# A nanobody against the transcriptional repressor NrdR

Target, bacterial NrdR: MNCPVVKKDGRREPFDRGKILAGLKKACEKRPVSMERLEEVVGEIEASLQDRTEKEIPSSEVGEAIMRKLHDLDPVAYVRFASVYREFKDVNQFMDELKGFLTEKKKE

Starting nanobody, numbered sequentially along the chain: EVQLVESGGGLVQAGESLRLSCAASGSLDNTLLMGWYRQPPGKQREGVAAIFVGGLIVYAESVKGRFAISKANAKNTVYLQMNSLRPEDTAVYYCKVVQDGRSYWGQGTQVTVSS

Here is the predicted structure of the unmutated complex.
Amino acid sequence: MNCPVVKKDGRREPFDRGKILAGLKKACEKRPVSMERLEEVVGEIEASLQDRTEKEIPSSEVGEAIMRKLHDLDPVAYVRFASVYREFKDVNQFMDELKGFLTEKKKE
Amino acid sequence: EVQLVESGGGLVQAGESLRLSCAASGSLDNTLLMGWYRQPPGKQREGVAAIFVGGLIVYAESVKGRFAISKANAKNTVYLQMNSLRPEDTAVYYCKVVQDGRSYWGQGTQVTVSS
């Protein structure tokens, strides 16, 4: 992918799928998500960003794409990533709000 | 500070639809979620549907497939489309925003579904 990523300060960096993969691996640490699945997700994120007509990718759009995929992969990984990425200080509030909507499963 | 105004509640028959609106004023920067909760008569307030940071949409199991939450980008407004309403959906519906660790609630709008 040849489109540069534009950081919040206006600085440009090359798109780096390795950074995306590293972030996914960190968020999914000790979660039941295979490395094979993570590699597929990186490819899906890259493809979704390539469908744009713009020549640059805001870094926020990369973060948003990652969050969307993590939500489908694993709720805990989603919370971990979103808390760091958006700098939320109360992860417990985040988890509690999310749990208020999800059906709790009994241990099986 | 965020102020929330709900509208769209009313009395309807089972099987009918309603659309709730919640207009937010003030800054929505650093919003964790924007969504809908309800309090049935004599029961505790419960979550119905919300849009979380990053665009994650969650629904209570009891409303999946019947309710749809959406957001109008330019209006700071969240909507709840409620289809196939049932008497057990009767409640005061509240809009909620969580921002910067604080919860903001609207005053609520009554939805009554008769059999």
């Amino acid at each position: 992918m040849n489109c540069p990523v534009v950081k919040k300060d206006g600085r440009r960096e090359p798109f780096d799928r390795g950074k995306i993969l590293a972030g996914l691996k960190k968020a999914c640490e000790k979660r039941p998500v295979s490395m094979e699945r993570l590699e597929e997700v990186v490819g899906e994120i890259e493809a979704s960003l390539q469908d744009r007509t713009e020549k640059e990718i805001p870094s926020s759009e990369v973060g948003e794409a990652i969050m969307r995929k993590l939500h489908d992969l694993d709720p805990v990984a989603y919370v971990r990533f979103a808390s760091v990425y958006r700098e939320f200080k109360d992860v417990n509030q985040f988890m509690d709000e999310l749990k208020g909507f999800l059906t709790e499963k009994k241990k099986e | 500070e965020v102020q929330l105004v709900e509208s769209g509640g009313g009395l309807v028959q089972a099987g009918e639809s309603l659309r709730l609106s919640c207009a937010a004023s003030g800054s929505l920067d650093n919003t964790l979620l924007m969504g809908w909760y309800r309090q049935p008569p004599g029961k505790q307030r419960e979550g119905v549907a919300a849009i979380f940071v990053g665009g994650l949409i969650v629904y209570a199991e009891s409303v999946k497939g019947r309710f749809a939450i959406s957001k109008a980008n330019a209006k700071n407004t969240v909507y709840l489309q409620m289809n196939s309403l049932r008497p057990e959906d009767t409640a005061v519906y509240y809009c909620k925003v969580v921002q910067d660790g604080r919860s903001y609630w609207g005053q609520g709008t009554q939805v009554t579904v008769s059999s």

All structures and binding effects described here came from computation, not from measurement.

## CDR1 and CDR2 along the target's helices

Leu33Lys, in the nanobody's CDR1, was predicted to diminish binding relative to the starting design. Leucine had rested against the target's Glu97. Although lysine could in principle pair with that acid, the mutant could not be placed reliably on the target.

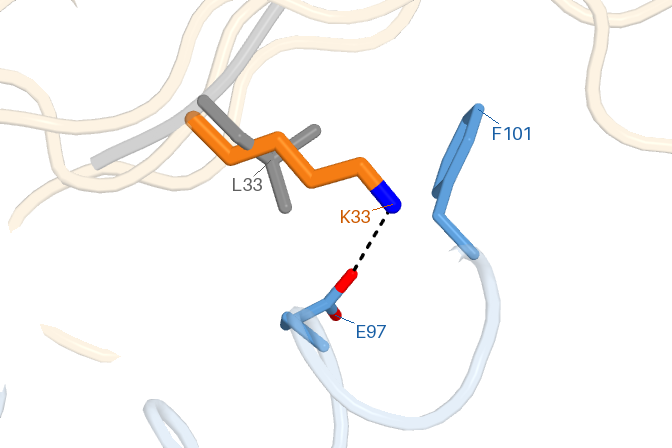
Leu33Lys near the target's Glu97 and Phe101, with the old side chain gray, the new one orange and target residues blue. Only one of the repeated predictions is pictured each time, with dashes for its possible hydrogen bonds; the description keeps to bonds found in a majority of the models.

Thr31Ile in CDR1 with Phe52Asn in CDR2 underperformed in silico. Thr31 had only grazed the target's Phe88, whereas Phe52 had nestled among the target's Phe94, Glu97, Leu98 and Phe101. No dependable complex emerged, perhaps because a small polar amide could not cover that largely hydrophobic patch.

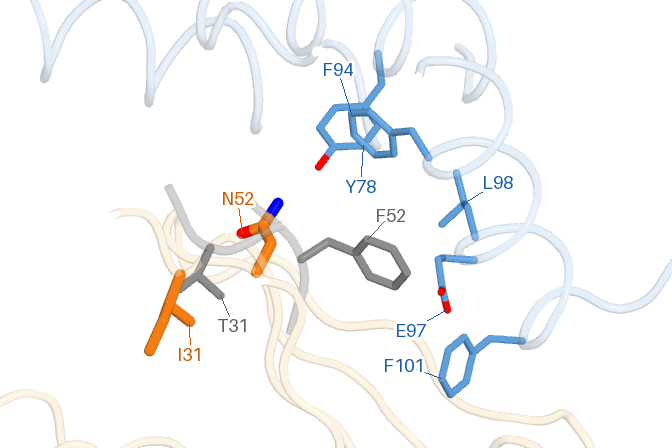
Phe52Asn and Thr31Ile, overlaid on the earlier pose, with the target's Phe94, Glu97, Leu98 and Phe101.

Combining Thr31Asn, Leu33Thr and Phe52Tyr gave a poorer predicted binder with an uncertain docking position. Tyrosine kept the ring at 52 but added a hydroxyl, which can be costly to bury; the polar CDR1 replacements could also have been responsible.

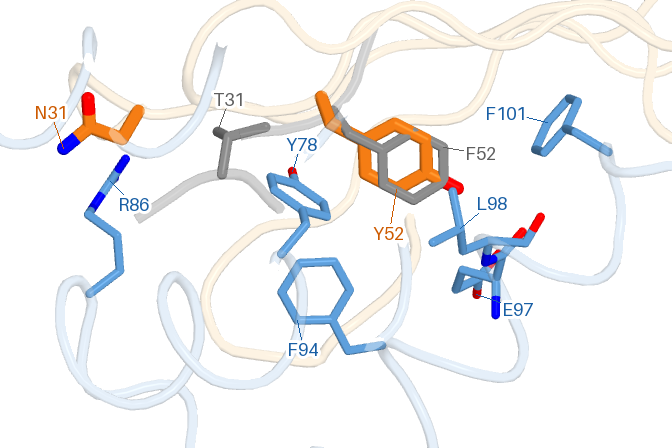
Phe52Tyr and Thr31Asn, superimposed on the earlier pose, with the target's Arg86, Phe94 and Phe101.

Leu32Ile, Val53Tyr and the CDR3 mutation Gly101Tyr together were predicted to diminish binding. Leu32 and Val53 had both touched the target's Phe88 and Phe94, with Val53 also reaching its Met67 and Arg86, while the glycine had skimmed its Gln93. The added rings may have crowded the interface, but the model was too uncertain to tell.

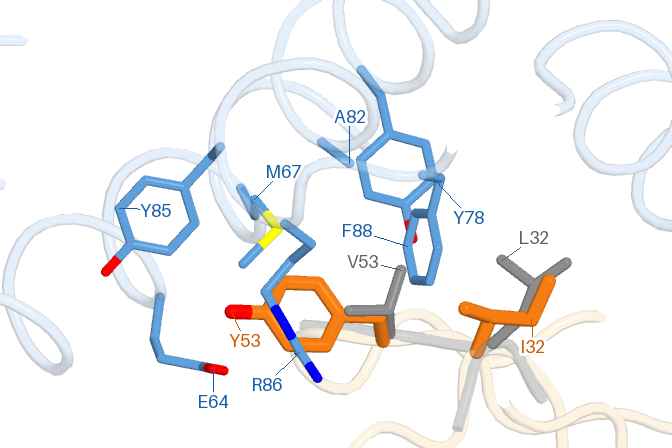
Val53Tyr and Leu32Ile, set on the earlier pose, with the target's Met67, Tyr78, Arg86 and Phe88.

The mutant carrying Val53Ile, Gly55Asp and Asp100Asn underperformed in silico and found no convincing position. Of these nanobody residues, only Val53 had made steady contact, including a backbone hydrogen bond to the target's Tyr78. Isoleucine may have been too large, or losing glycine may have strained CDR2.

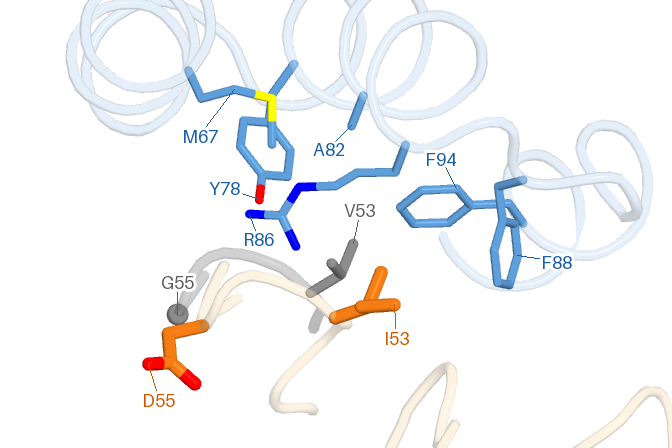
Val53Ile and Gly55Asp near the target's Met67, Tyr78, Phe88 and Phe94.

Phe52Leu alone made a poorer predicted binder, again without a trustworthy complex. Leucine is hydrophobic too, so the patch around the target's Phe94 and Phe101 probably needed the size and flat shape of the phenyl ring.

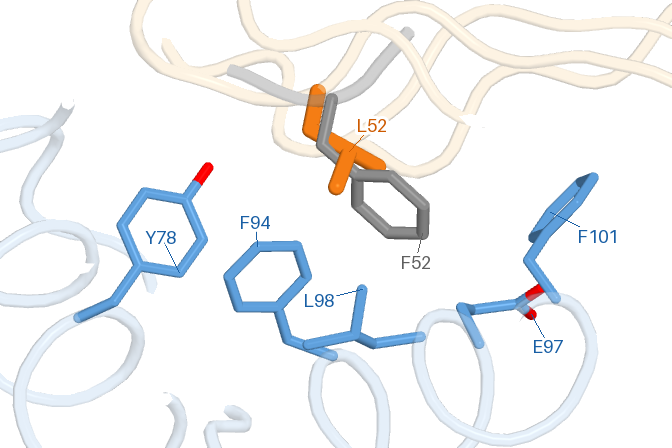
Phe52Leu beside the target's Phe94, Leu98 and Phe101.

## Around the target's Phe88 and Tyr78

Leu32Tyr with Leu56Val was predicted to boost binding, and this mutant became the running best. Tyr32 kept leucine's contacts with the target's Phe88 and Phe94, reached its Gln93 and hydrogen-bonded to its Asp90 backbone. In CDR2, Val56 retained the target's His71 and Tyr78 and added its Arg68. CDR3 also engaged, with Val98 meeting the target's Glu97 and Asp100 meeting its Phe88 and Lys89 backbone. Either mutation could have driven the gain.

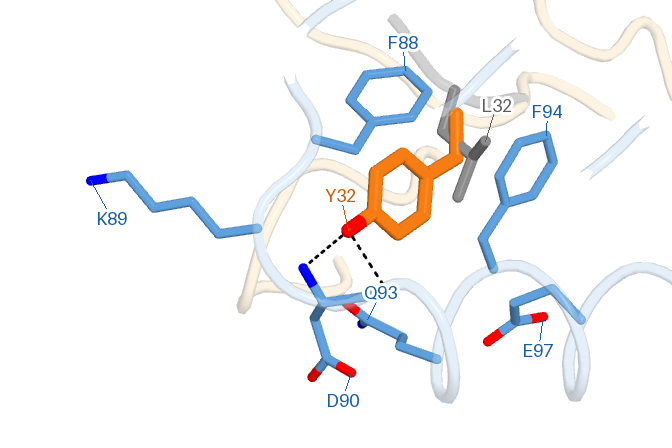
Leu32Tyr with the target's Phe88, Asp90, Gln93 and Phe94.

Phe52Val with Arg102His fell far short of the running best in silico, leaving the complex unresolved. Arg102, in CDR3, had merely brushed the target's Gln93, so removing the ring from the hydrophobic patch was the likelier cause.

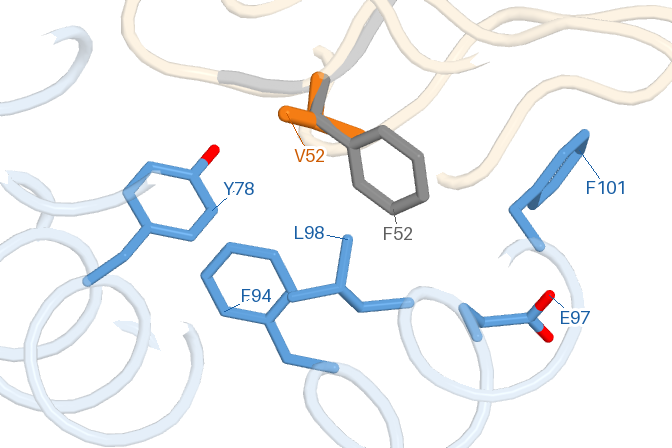
Phe52Val, overlaid on the earlier pose, with the target's Phe94, Leu98 and Phe101.

Tyr32Leu, Val53Pro and Asp100Asn together outperformed the running best in silico and were carried forward with Val56. The restored Leu32 gave up tyrosine's extra contacts, and Asn100 no longer held the target steadily. Pro53 kept the backbone hydrogen bond to the target's Tyr78 and the contacts with its Phe88 and Phe94, but lost its Arg86. These losses did not explain the improvement. Proline may have steadied CDR2, though its effect was not isolated.

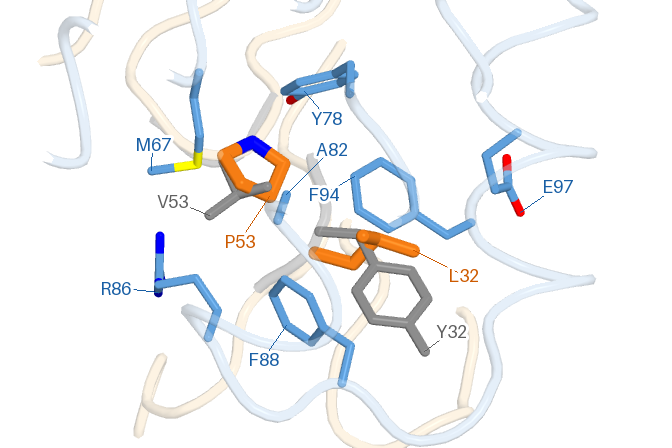
Val53Pro and Tyr32Leu near the target's Tyr78, Arg86, Phe88 and Phe94.

## CDR2 and its neighbors

Phe52Trp, Gly54Pro and Val56Ala produced a far poorer predicted binder that could not be docked with confidence. Tryptophan may have overfilled the phenylalanine site, and alanine offered less surface to the target's Arg68, His71 and Tyr78. Proline also restricted the backbone where Gly54 had passed lightly over the target's Glu64, Met67, Arg68 and Arg86.

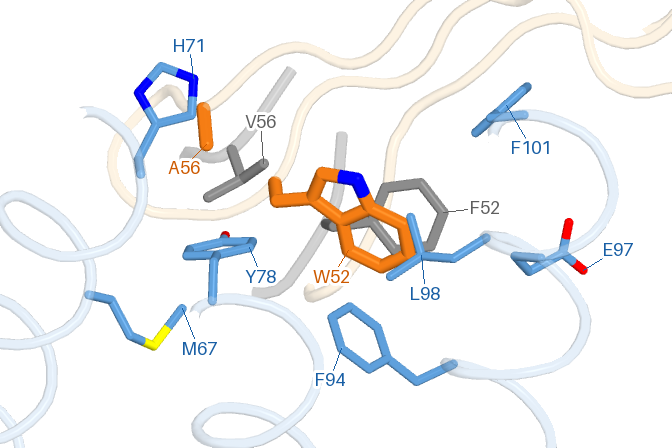
Phe52Trp and Val56Ala with the target's His71, Tyr78, Phe94 and Phe101.

Pro53Gly with Val56Leu was predicted to diminish binding sharply, and no reliable arrangement appeared. Leucine at 56 had been accommodated in the starting design, so suspicion fell more on glycine, which loosens a loop and offers no side chain to the target's Phe88 and Phe94.

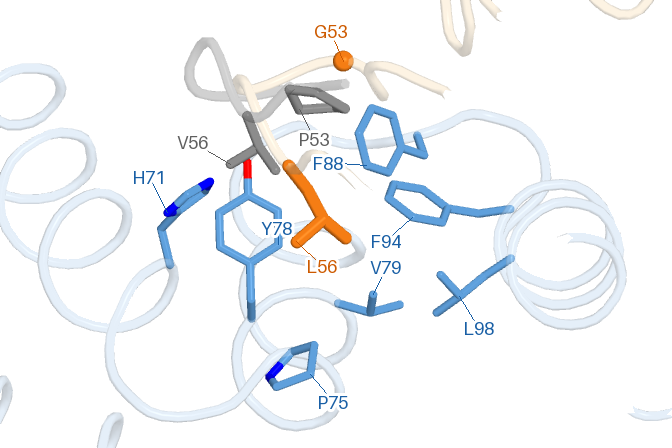
Val56Leu and Pro53Gly with the target's His71, Tyr78, Phe88 and Phe94.

Pro53Leu with Gly54Glu underperformed badly in silico, with no settled binding mode. Both mutations added bulk where compact residues had lain against the target. The glutamate might also have been repelled by the target's Glu64, despite the arginines nearby.

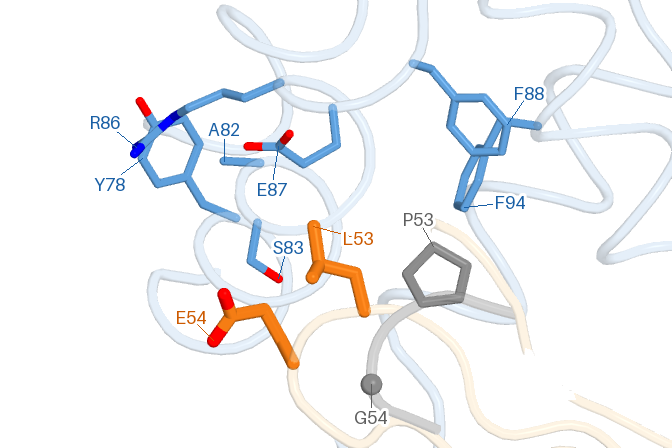
Pro53Leu and Gly54Glu near the target's Tyr78, Arg86, Phe88 and Phe94.

Leu33Ile, Phe52Ile and Val98Ile made a much poorer predicted binder whose placement was uncertain. The changes at 33 and 98 were conservative, and Val98 had only skirted the target's Gln93 and Glu97. Replacing the ring at 52 with another aliphatic side chain was the more plausible cause.

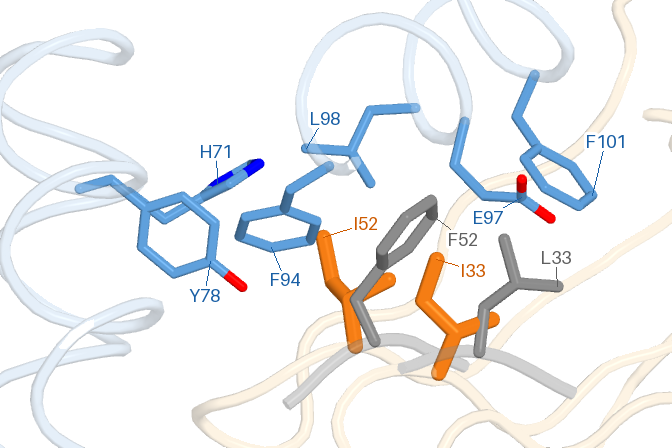
Phe52Ile and Leu33Ile with the target's Phe94, Glu97, Leu98 and Phe101.

## The Arg86 edge and the Glu97 face

Thr31Val was predicted to boost binding and joined the running best. Threonine had made only glancing contact with the target's Arg86 and Phe88, whereas Val31 hydrogen-bonded to Arg86 through its backbone. The neighboring Asn30 gained hydrogen bonds to that arginine's side chain and backbone and settled against Phe88. Swapping a hydroxyl for a methyl thus seemed to act indirectly, by reseating CDR1.

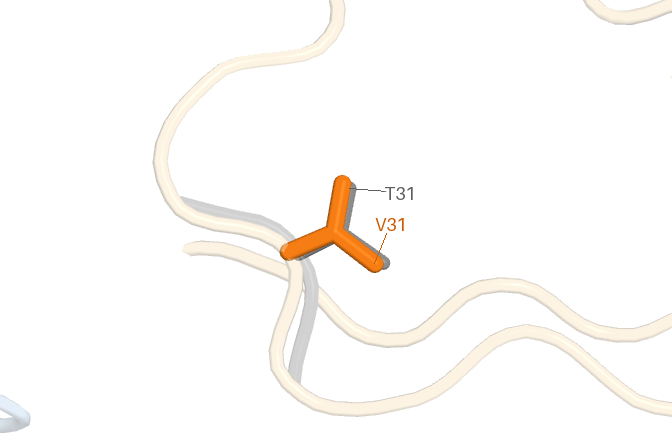
Thr31Val, with no target residue close enough to be drawn.

Leu33Phe, Ala50Pro and Arg102Glu together underperformed by a wide margin in silico. Phe33 lay more fully against the target's Glu97 than leucine had, Pro50 met its Phe101 as alanine had, and position 102 remained free of steady contact. The contacts did not explain the drop, though proline may have strained the strand leading into CDR2.

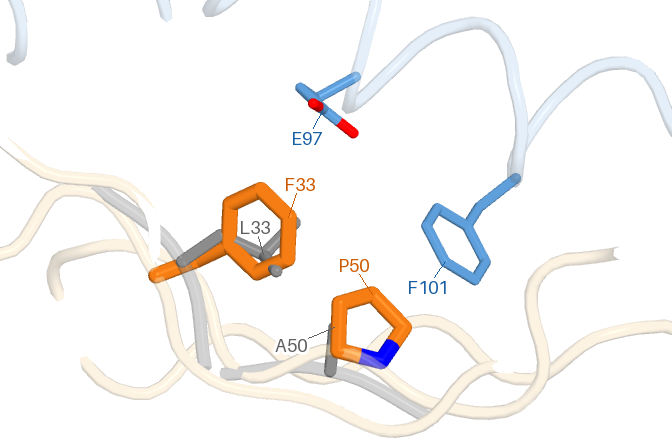
Ala50Pro and Leu33Phe beside the target's Glu97 and Phe101.

## Positions 30, 53 and 56

Asn30Gly, Pro53Gly and Val56Leu gave a far poorer predicted binder with no credible complex. Glycine removed the amide with which Asn30 had engaged the target's Arg86. However, the other two mutations had already fared badly as a pair, so this revealed little about Asn30.

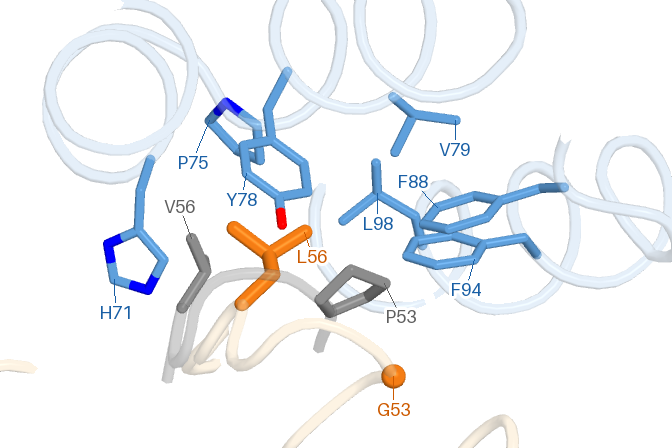
Val56Leu and Pro53Gly near the target's His71, Tyr78, Phe88 and Phe94.

Val56Gln alone was predicted to diminish binding greatly. Glutamine kept valine's contacts with the target's Arg68, His71 and Tyr78 and even hydrogen-bonded to His71. Elsewhere, the nanobody's Leu32 reached the target's Gln93, but Asn30 lost its hydrogen bond to the Arg86 side chain. The longer, polar residue may have shifted the nanobody and cost more to bury than its new bond repaid.

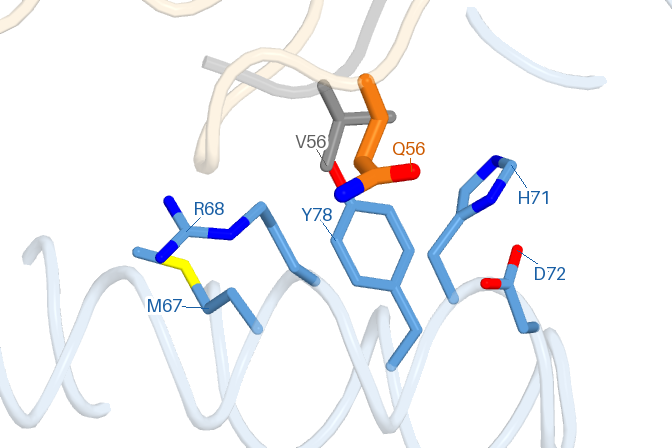
Val56Gln with the target's Arg68, His71 and Tyr78.

Pro53Gln, also on its own, underperformed severely in silico and left the docking in doubt. A flexible polar chain was probably a poor substitute for a compact nonpolar ring beside the target's Tyr78, Phe88 and Phe94.

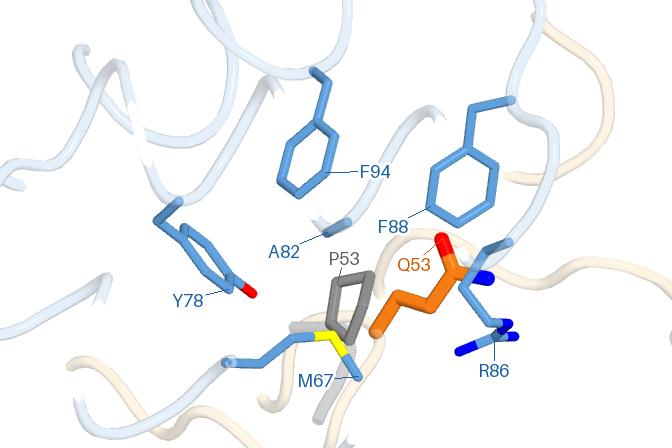
Pro53Gln, superimposed on the earlier pose, with the target's Tyr78, Phe88 and Phe94.

Asn30Lys, Pro53His and Gly54Thr yielded a much poorer predicted binder that could not be positioned reliably. Lysine put a positive charge where asparagine had bonded to the target's Arg86, while histidine and threonine enlarged the tip of CDR2. Repulsion, crowding or both could have contributed.

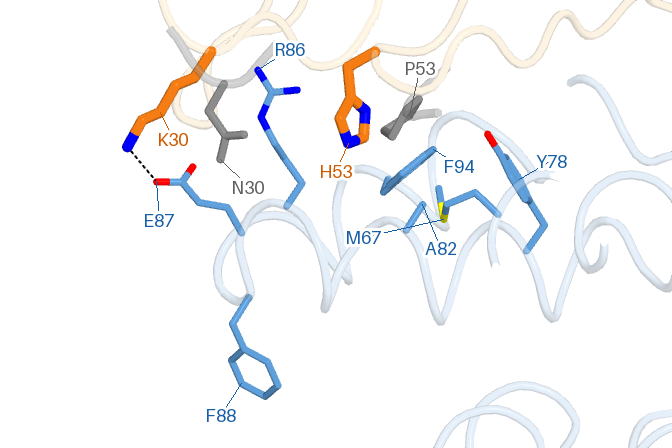
Pro53His and Asn30Lys near the target's Tyr78, Arg86, Phe88 and Phe94.

## What NrdR wants from a binder

The best design overall carried Thr31Val, Val53Pro, Leu56Val and Asp100Asn. It was a far better predicted binder than the starting nanobody, although its modelled interface was only moderately confident.

Final sequence: EVQLVESGGGLVQAGESLRLSCAASGSLDNVLLMGWYRQPPGKQREGVAAIFPGGVIVYAESVKGRFAISKANAKNTVYLQMNSLRPEDTAVYYCKVVQNGRSYWGQGTQVTVSS

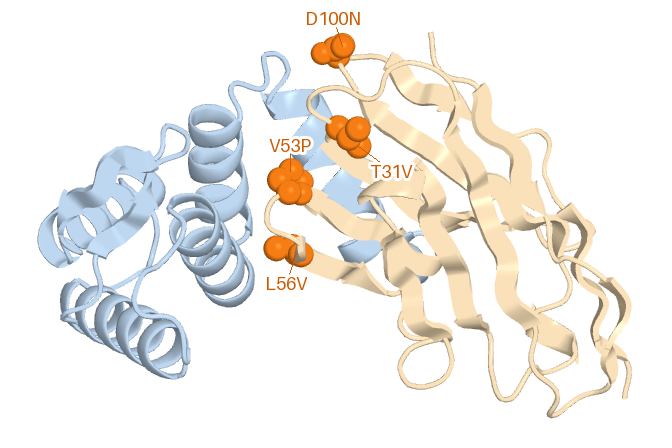
The final complex, with the target pale blue, the nanobody pale orange and the side chains that differ from the start as orange spheres.

The predictions favored a hydrophobic center, with the nanobody's Phe52 against the target's Phe94, Leu98 and Phe101. Every mutant replacing it fared worse, though only leucine was tested alone. Beside it, they favored a compact nonpolar residue at 53, proline in the best design, with its backbone bonded to the target's Tyr78. Valine suited position 56, against the target's Arg68, His71 and Tyr78.

In CDR1, the predictions favored Val31, which let Asn30 bond to the target's Arg86, while Leu32 covered its Phe88 and Phe94. The nanobody's Tyr37, Ala50 and Val58 flanked the target's Phe101. Tyr37 also hydrogen-bonded to the target's Glu97, and Lys96 formed a salt bridge with it, but Tyr37, Val58 and Lys96 were never varied.

The predictions argued against replacing Phe52, or introducing lysine at 33 or glutamine at 53 or 56. Glycine or bulky residues at 53 and replacements of Gly54 also looked unfavorable, though only in combinations. An extra hydrogen bond was no guarantee of better predicted binding.